Designing an antibody Fv against a YgiT-type zinc finger protein

The target was a bacterial YgiT-type zinc finger domain-containing protein: MNCQICGKKSASIKKVTKSFGRGPRLVVIEDIPVLSCSSCHESYVTADTAREIDRIRKNRTAIGKAKRVLVASFKESAA

The starting Fv, numbered sequentially along each chain, was: VH: DVQLQESGPGLVKPSQSLSLTCSVTGYPHTLQGPVNWIRQFPGNKLEWMGYINMFGSTRYNPSLKNRVSITRDTSKNQFFLKLNSVTAEDTARYYCTRRSGGYRYWGQGTLVTVSA VL: DIVMTQSQKFMSTSVGDRVSITCKASQNVGKNLAWYQQKPGQSPKLLIYSANNRATGVPDRFTGSGSGTDFTLTINNMKSEDLADYFCQQDNIRTMTFGAGTKLELK

Co-folded model of the target and the binder:
Amino acid sequence: MNCQICGKKSASIKKVTKSFGRGPRLVVIEDIPVLSCSSCHESYVTADTAREIDRIRKNRTAIGKAKRVLVASFKESAA
Amino acid sequence: DVQLQESGPGLVKPSQSLSLTCSVTGYPHTLQGPVNWIRQFPGNKLEWMGYINMFGSTRYNPSLKNRVSITRDTSKNQFFLKLNSVTAEDTARYYCTRRSGGYRYWGQGTLVTVSA
Amino acid sequence: DIVMTQSQKFMSTSVGDRVSITCKASQNVGKNLAWYQQKPGQSPKLLIYSANNRATGVPDRFTGSGSGTDFTLTINNMKSEDLADYFCQQDNIRTMTFGAGTKLELK
């Protein structure tokens, strides 16, 4: 598809998962549609996508579904 | 074409907060890439203040000691800078910028004077 | 914190000359370096990105070179319209820092 930044036919949609916040404020948003251009190397989202991200982040407890996840902490090597 | 326009009060009293708006146009179906705030002091020194990325996450220049915050309103395609506890040393021309491939889009900048 | 040093604060030059402006980074920045031109009363204008790529609309007489820590902006066949301040900037995703600038003046 056409890149809306450089105009070349080198943009594609990639679904990404991003986490926001830490601990009890953590929210994970899956399947965010990100446009990425292989020619100019820019990545962007549409305004509708950005608005939805902001809406989810502001209303995470009403919108999010609680799931169990494995959490590991990085440790210094035992010497 | 992307066009950026900074706006806000030109005069702020010491110890108060400086609040600026960046309005971005030229993106029907609006693209949300990183927006940076950069200021230029008298004597032409440039300082990066921070950015907000396409996901709404922010990063700030540590030298501003947490005095800075950047937010956005995606329904208006506007970005906001707040700088707390200003002094005369914060007198500068403030720019919002967006990177786009081989382009770096800069607004015209808005002069903010901090004076009693 | 990456410090960008432009050791030449002022440079006197003549129309037609070849001018070289240098910039040194305190740490290796690879090719993440941009050059900006700023004329009085105007916003900075991008000339070079990624060390050696001319921005759209920038004349061929502007060339960028270098990588790592040592970078040069070269203006071949200097024109009167090229009298301006020139800034280097490291464009690391996490931070940005600028050089203090180099002002080109006529002799």
């Amino acid at each position: 598809m056409n890149c809306q930044i450089c105009g070349k036919k080198s943009a594609s949609i990639k679904k990404v998962t991003k986490s926001f916040g830490r601990g009890p404020r953590l929210v994970v948003i899956e399947d965010i549609p990100v446009l990425s251009c292989s020619s100019c190397h820019e990545s962007y989202v549409t305004a509708d996508t950005a608005r939805e991200i902001d809406r989810i982040r502001k209303n995470r407890t009403a919108i999010g579904k609680a799931k169990r996840v494995l959490v590991a902490s990085f440790k210094e090597s035992a010497a | 074409d992307v066009q950026l326009q900074e706006s806000g009060p030109g005069l702020v009293k010491p110890s108060q907060s400086l609040s600026l708006t960046c309005s971005v146009t030229g993106y029907p179906h609006t693209l949300q890439g990183p927006v940076n705030w950069i200021r230029q002091f008298p004597g032409n020194k440039l300082e990066w203040m921070g950015y907000i990325n396409m996901f709404g996450s922010t990063r700030y220049n540590p030298s501003l000691k947490n005095r800075v915050s950047i937010t956005r309103d995606t329904s208006k395609n506007q970005f906001f800078l707040k700088l707390n506890s200003v002094t005369a040393e914060d007198t500068a021309r403030y720019y919002c910028t967006r990177r786009s491939g081989g382009y770096r889009y800069w607004g015209q900048g808005t002069l903010v004077t901090v004076s009693a | 914190d990456i410090v960008m040093t432009q050791s030449q604060k002022f440079m006197s030059t003549s129309v037609g000359d070849r001018v070289s402006i240098t910039c040194k980074a305190s740490q290796n920045v690879g090719k993440n370096l941009a050059w900006y031109q700023q004329k009085p009363g105007q916003s900075p204008k991008l000339l070079i990105y990624s060390a050696n790529n001319r921005a759209t609309g920038v004349p061929d007489r502007f060339t960028g070179s270098g990588s790592g820590t040592d970078f040069t902006l070269t203006i071949n066949n200097m024109k009167s319209e090229d009298l301006a301040d020139y800034f280097c900037q490291q464009d690391n995703i996490r931070t940005m820092t600028f050089g203090a600038g180099t002002k080109l003046e006529l002799k």

All structures and effects on binding here were computed rather than measured, and they may be mistaken.

1. The first candidate was VH Gly56→His + Gly101→Ala. The glycines, in CDR-H2 and CDR-H3, had hydrogen-bonded through their backbones to target Arg57 and Glu42, respectively. It came out far behind the starting design in the prediction, so the start remained the baseline. VH His56 bonded to target Asp54 and Arg57, but Ala101 lost the Glu42 bond and VH Phe55 lost its contacts with target Val16 and Arg57. The new bonds apparently could not make up for the disruption.

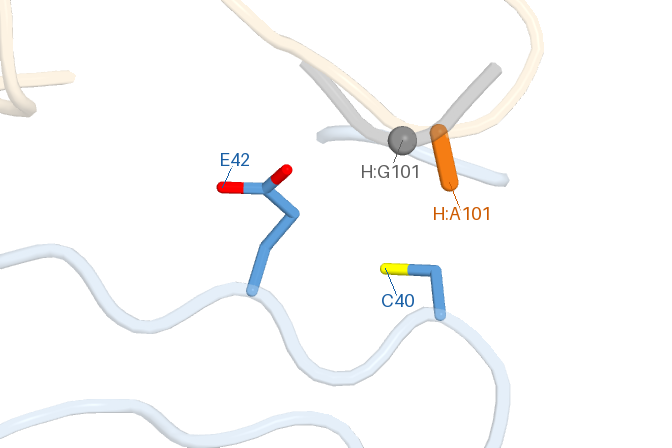
VH Gly101→Ala near target Cys40 and Glu42, with the old residue in gray, the new one in orange and the target in blue. Dashes in these pictures mark polar contacts in a single prediction; the description keeps to bonds found in a majority of the models.

2. VH Leu31→Ile + Gly33→Met altered CDR-H1, where Leu31 lay against target Gln4, Ile5 and Tyr44 and Gly33 had no stable contact. The pair was predicted to strengthen binding and became the baseline. Ile31 kept the same partners, while Met33 reached target Ile5 and Glu42. Covering unused surface was a plausible benefit, though neither substitution was tested alone.

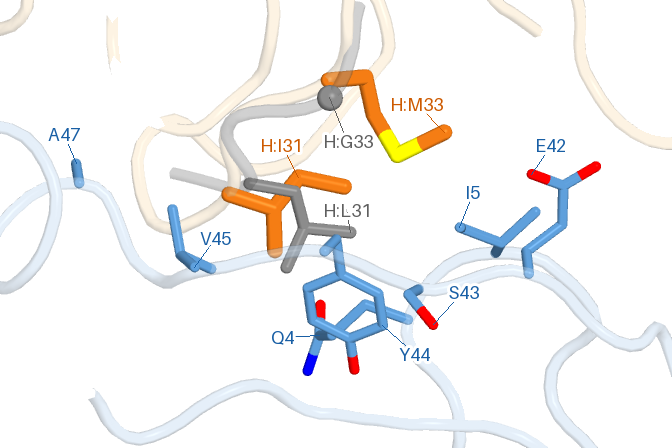
VH Leu31→Ile + Gly33→Met beside target Gln4, Ile5, Glu42 and Tyr44.

3. Next came VH Ile31→Leu + Gln32→Leu. Ile31 touched target Gln4, Ile5 and Tyr44, while Gln32 rested on target Val45 and Ala50 and shared a backbone hydrogen bond with Val45. By the model, this candidate was much less likely to bind. Both leucines only grazed the target, and the backbone bond vanished. Since Leu31 had fitted in the starting design, suspicion fell on Leu32 or the combination.

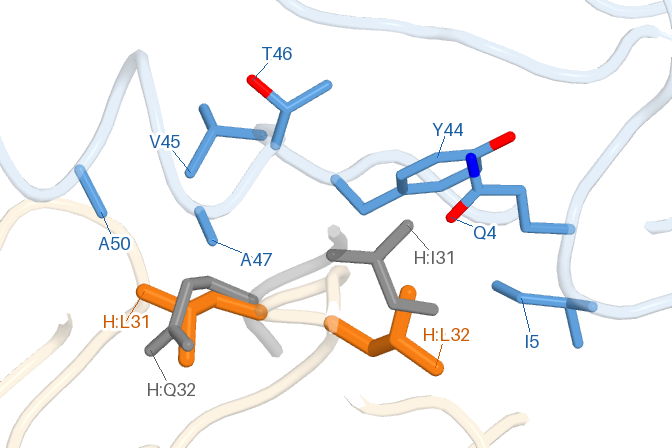
VH Ile31→Leu + Gln32→Leu with target Gln4, Ile5, Tyr44, Val45 and Ala50.

4. VH Gly56→Leu + Ser100→Asp replaced the glycine bonded to target Arg57 and a CDR-H3 serine that brushed target Ile5 and Glu42. It underperformed badly in silico. The model could not place the antibody reliably, leaving no contacts to interpret. Crowding at position 56 or repulsion between Asp100 and Glu42 might have contributed.

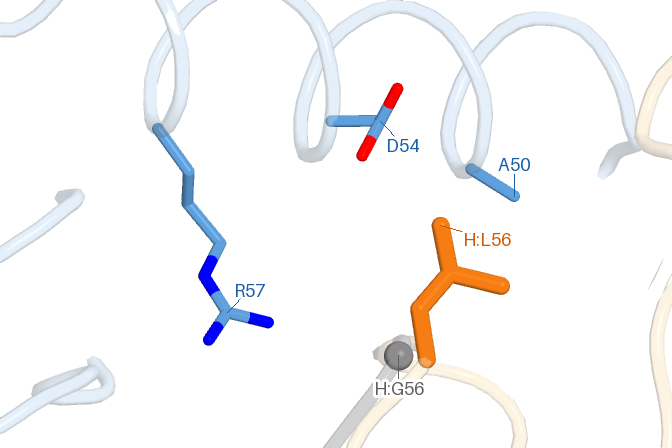
VH Gly56→Leu with target Ala50, Asp54 and Arg57.

5. In CDR-H1, VH Tyr27→Lys + Gln32→Ile changed a tyrosine that skimmed target Gln4 and Ile5 and the glutamine lying on target Val45 and Ala50. This candidate came out ahead in the prediction and was carried forward. Lys27 made no lasting contact, while Ile32 kept the backbone bond and touched target Val45, Ala47 and Ala50. A compact hydrophobic side chain probably suited this nonpolar patch, although Lys27 may also have mattered.

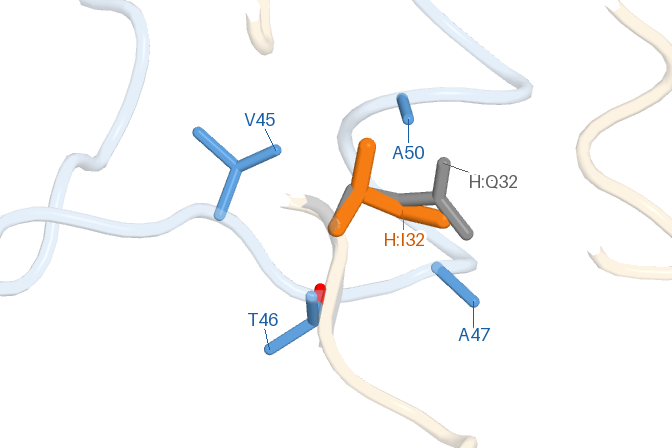
VH Gln32→Ile beside target Val45, Thr46, Ala47 and Ala50.

6. VH Pro28→Leu + Met54→Tyr involved two loops. Pro28 in CDR-H1 touched target Gln4, and Met54 in CDR-H2 lay across target Val34, Ser43, Tyr44 and Val45. The result was expected to be a far weaker binder. The antibody shifted, with Tyr54 meeting target Val45, Ala50 and Ile53 and Leu28 drifting toward Ala47 and Arg51. VH Tyr51 and Asn53 gained bonds to target Glu42, but VH Ile31, Met33 and Phe55 all lost contacts. The rigid ring may not have fitted where flexible methionine had.

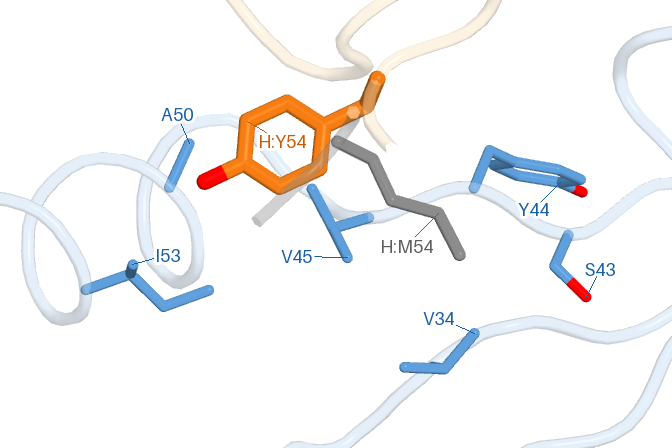
VH Met54→Tyr among target Val34, Ser43, Tyr44, Val45, Ala50 and Ile53.

7. VH Phe55→Lys + Gly101→Lys introduced positive charges. Phe55, in CDR-H2, nestled among target strand residues Val16, Lys18, Phe20, Ile32 and Val34, with its backbone bonded to Arg57, while Gly101 bonded to target Glu42. The substitutions were predicted to weaken binding sharply. Lys101 preserved its backbone bond, but Lys55 retained only Lys18 and Phe20. A charge in that largely hydrophobic pocket, beside another lysine, was the likelier problem.

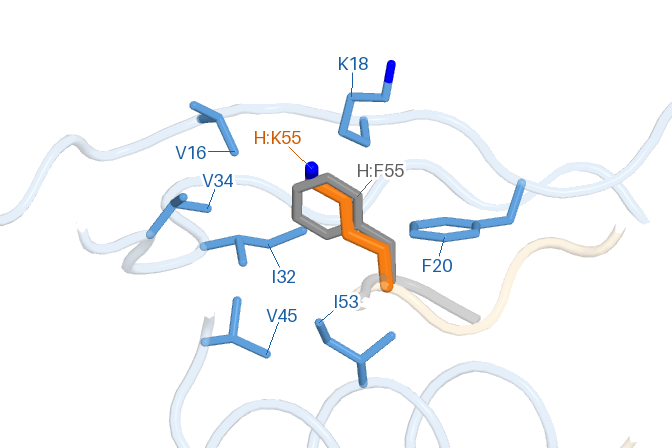
VH Phe55→Lys with target Val16, Lys18, Phe20, Ile32 and Val34.

8. With VH Pro28→Leu + Ser100→Glu, the residues replaced were the proline against target Gln4 and the serine at the edge of target Ile5 and Glu42. The prediction was essentially unchanged, and the baseline stayed. Both new residues reproduced the old contacts. That Leu28 was tolerated here pointed toward Tyr54 as the trouble in candidate 6.

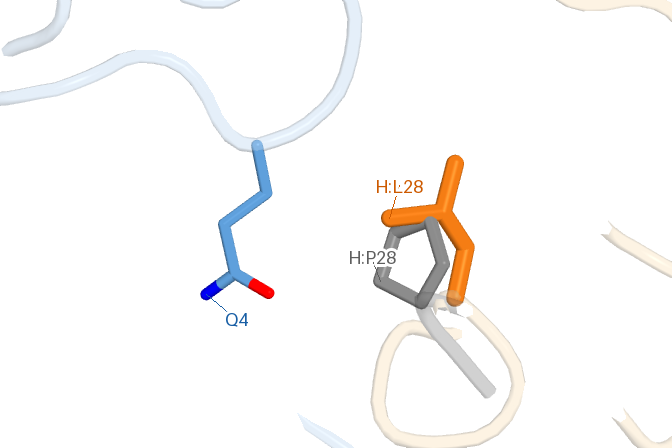
VH Pro28→Leu next to target Gln4.

9. VH Ile32→Phe + Ser100→Leu enlarged the residue covering target Val45, Ala47 and Ala50 and the one loosely meeting target Ile5 and Glu42. It finished level in silico and was not kept. Phe32 held the backbone bond and both alanines but no longer rested on Val45. Leu100 settled against Ile5 and VH Thr74 against target Arg51, while VH Pro28 left target Gln4. Gains and losses seemed to cancel.

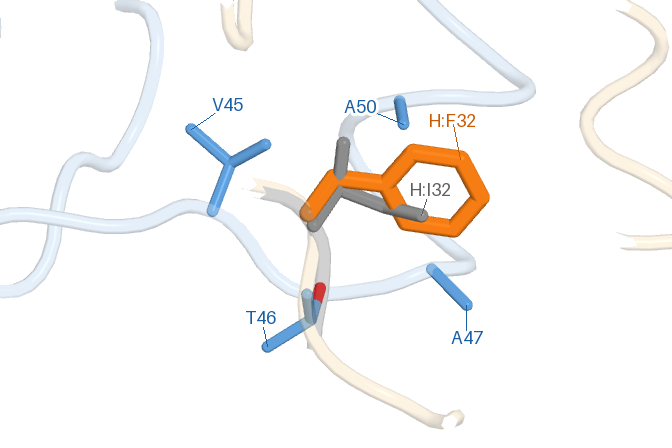
VH Ile32→Phe beside target Val45, Thr46, Ala47 and Ala50.

10. VH Phe55→Gly + Ser57→Asn removed the ring from its pocket and replaced a CDR-H2 serine that lightly touched target Phe20 and Arg57. The model judged binding far less likely. Asn57 hydrogen-bonded to Arg57 and the backbone of target Ser19 and leaned on Phe20, but Gly55 kept only its backbone bond to Arg57. Extra polar contacts were apparently a poor trade for a buried aromatic ring.

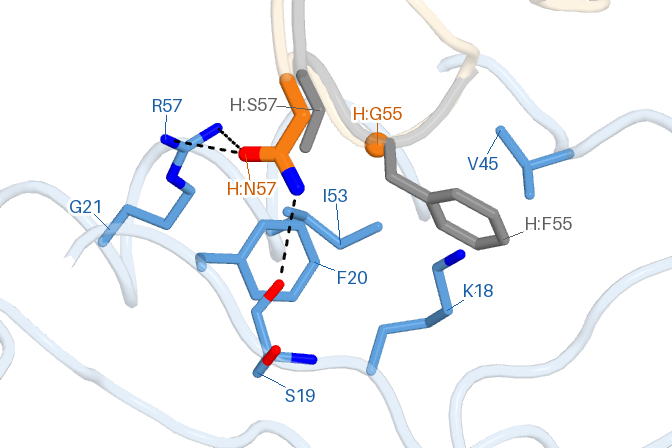
VH Phe55→Gly + Ser57→Asn near target Lys18, Ser19, Phe20 and Arg57.

11. Back in CDR-H1, VH His29→Ser + Met33→Leu changed a histidine with no regular partner and the methionine on target Ile5 and Glu42. Predicted binding hardly moved, so the baseline held. Ser29 stayed out of contact, and Leu33 touched target Ile5 and Tyr44. Either hydrophobic side chain seemed able to fill position 33.

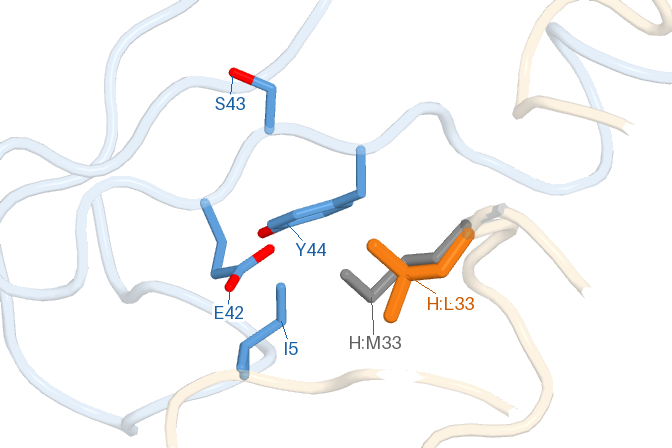
VH Met33→Leu with target Ile5, Glu42, Ser43 and Tyr44.

12. VH Ser57→Thr + Ser100→Thr added a methyl group to each of two peripheral serines, the first near target Phe20 and Arg57, the second near target Ile5 and Glu42. The candidate was about as likely to bind, by the model, and was set aside. Thr57 remained in glancing contact, while Thr100 sat more closely against its neighbors, apparently without adding enough to matter.

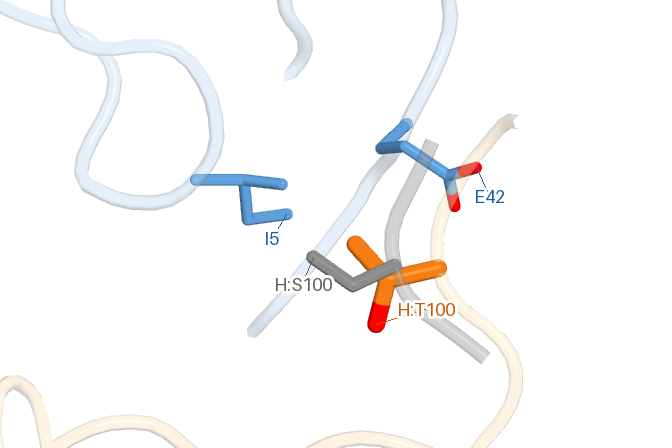
VH Ser100→Thr beside target Ile5 and Glu42.

13. In VH Met54→Ile + Arg99→Phe, the methionine had spanned target Val34 and Ser43 through Val45, and the CDR-H3 arginine had just reached target Glu42. This candidate roughly tied in the prediction and was not adopted. Ile54 kept Tyr44 and Val45, and Phe99 found no stable partner. VH Ser57 gained a bond to target Arg57 and VH Ser100 closed on Glu42, perhaps offsetting contacts lost by VH Ile31 and Met33.

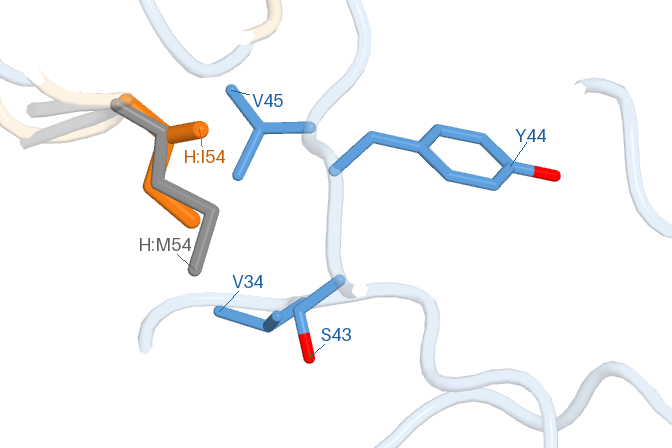
VH Met54→Ile with target Val34, Ser43, Tyr44 and Val45.

14. VH Ile32→Leu + Gly56→Ile altered the residue on target Val45, Ala47 and Ala50 and the glycine bonded to target Arg57. A much weaker binder was expected. Leu32 kept its backbone bond but otherwise touched only Ala50. Ile56 pressed against Arg57, which lost its bonds to the backbones of VH residues 55 and 56. Either a poorer fit at 32 or crowding at 56 could have been responsible.

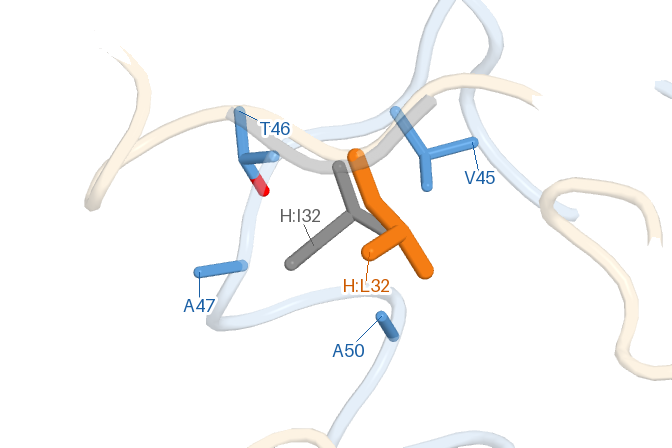
VH Ile32→Leu beside target Val45, Thr46, Ala47 and Ala50.

15. VH Phe55→Arg + Gly56→Ala replaced the pocket-filling ring and its neighbor, both bonded through the backbone to target Arg57. In silico, it underperformed by a wide margin. No dependable binding arrangement emerged, so contacts could not explain the result. The cost of burying arginine among hydrophobic residues was one possibility, and the loss of glycine's backbone freedom another.

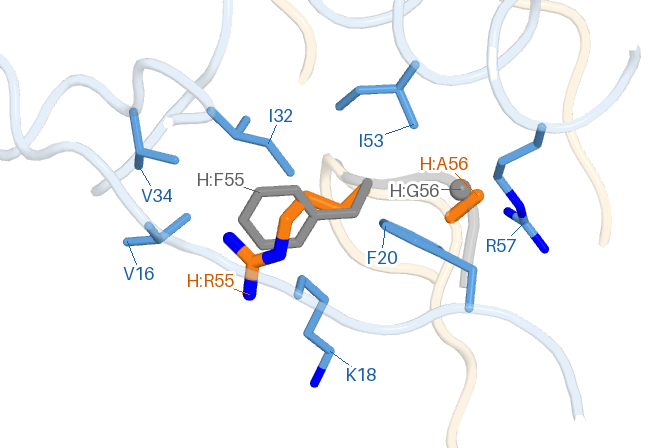
VH Phe55→Arg + Gly56→Ala with target Val16, Lys18, Phe20, Ile32, Val34 and Arg57.

16. VH Phe55→Leu + Gly56→Phe put hydrophobic residues at the same positions, which had engaged the pocket and target Arg57. The candidate fell far behind in the prediction. Leu55 reached only target Lys18 and Val34, Phe56 lay on target Ala50 and Ile53, and the backbone bonds to Arg57 disappeared. VH Ile31 and Met33 lost contacts too. This loop seemed to need a particular shape as well as nonpolar chemistry.

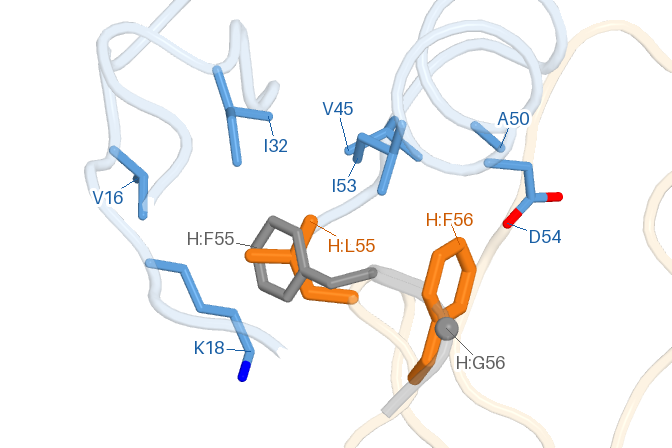
VH Phe55→Leu + Gly56→Phe among target Val16, Lys18, Ile32, Ala50 and Ile53.

17. VH Pro28→Gly + Arg99→Leu exchanged the proline resting on target Gln4 and the arginine at the fringe of target Glu42. It outperformed the baseline in silico and replaced it. Gly28 only brushed Gln4, and Leu99 had no consistent contact. Elsewhere, VH Ser57 bonded to target Arg57, VH Ser100 bonded to Glu42, and VH Tyr103 met target Ile5, while VH Ile31 lost Ile5 and VH Met33 lost Glu42. The benefit was probably indirect, arising as the loops resettled, and could not be assigned to either substitution.

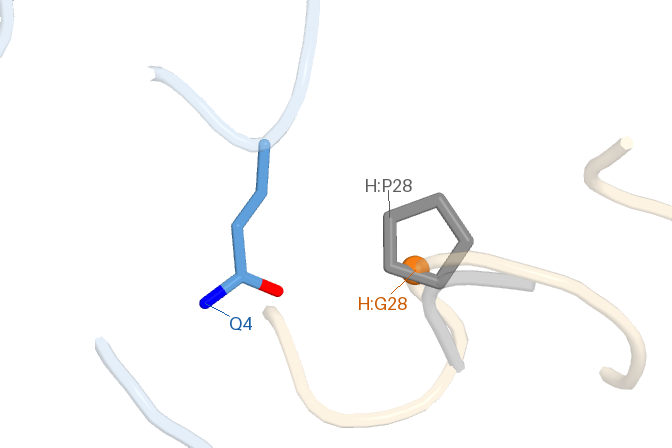
VH Pro28→Gly next to target Gln4.

The best design overall was candidate 17, which was predicted to be a far stronger binder than the start. It carried VH Tyr27→Lys + Pro28→Gly + Leu31→Ile + Gln32→Ile + Gly33→Met + Arg99→Leu, with VL unchanged.

Its sequence was: VH: DVQLQESGPGLVKPSQSLSLTCSVTGKGHTIIMPVNWIRQFPGNKLEWMGYINMFGSTRYNPSLKNRVSITRDTSKNQFFLKLNSVTAEDTARYYCTRLSGGYRYWGQGTLVTVSA VL: DIVMTQSQKFMSTSVGDRVSITCKASQNVGKNLAWYQQKPGQSPKLLIYSANNRATGVPDRFTGSGSGTDFTLTINNMKSEDLADYFCQQDNIRTMTFGAGTKLELK

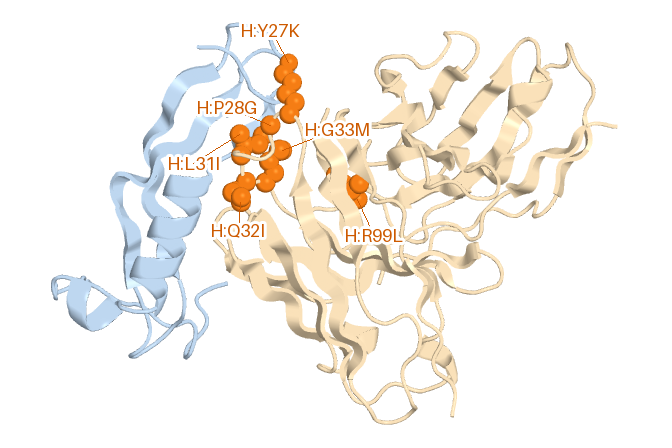
The final complex, with the target in pale blue, the binder in pale orange and side chains that differ from the start as orange spheres.

Against this target, the predictions favored an interface carried by VH. In CDR-H2, that meant Phe55 in the pocket formed by target Val16, Lys18, Phe20, Ile32 and Val34, followed by Gly56, with both backbones and VH Ser57 bonding to target Arg57. VH position 54 accepted methionine or isoleucine against target Tyr44 and Val45.

In CDR-H1, the model favored backbone bonds from VH Thr30 and Ile32 to target Ala47 and Val45, surrounded by hydrophobic side chains: isoleucine at 31, isoleucine or phenylalanine at 32, and methionine or leucine at 33. In CDR-H3, VH Ser100 and Gly101 bonded to target Glu42, although position 100 had tolerated several replacements, and VH Tyr103 covered target Ile5 and Cys6. From the framework, VH Arg72 formed a salt bridge with target Asp54, and VH Thr74 lay against target Ala50 and Arg51.

The predictions argued against replacing VH Phe55 or Gly56, and against leucine at VH 32 or tyrosine at VH 54, with the caveat that each was tested alongside another substitution. New hydrogen bonds did not rescue candidates that disturbed the core, and the predicted gains came in candidates that left the pocket filled and the backbone bonds intact.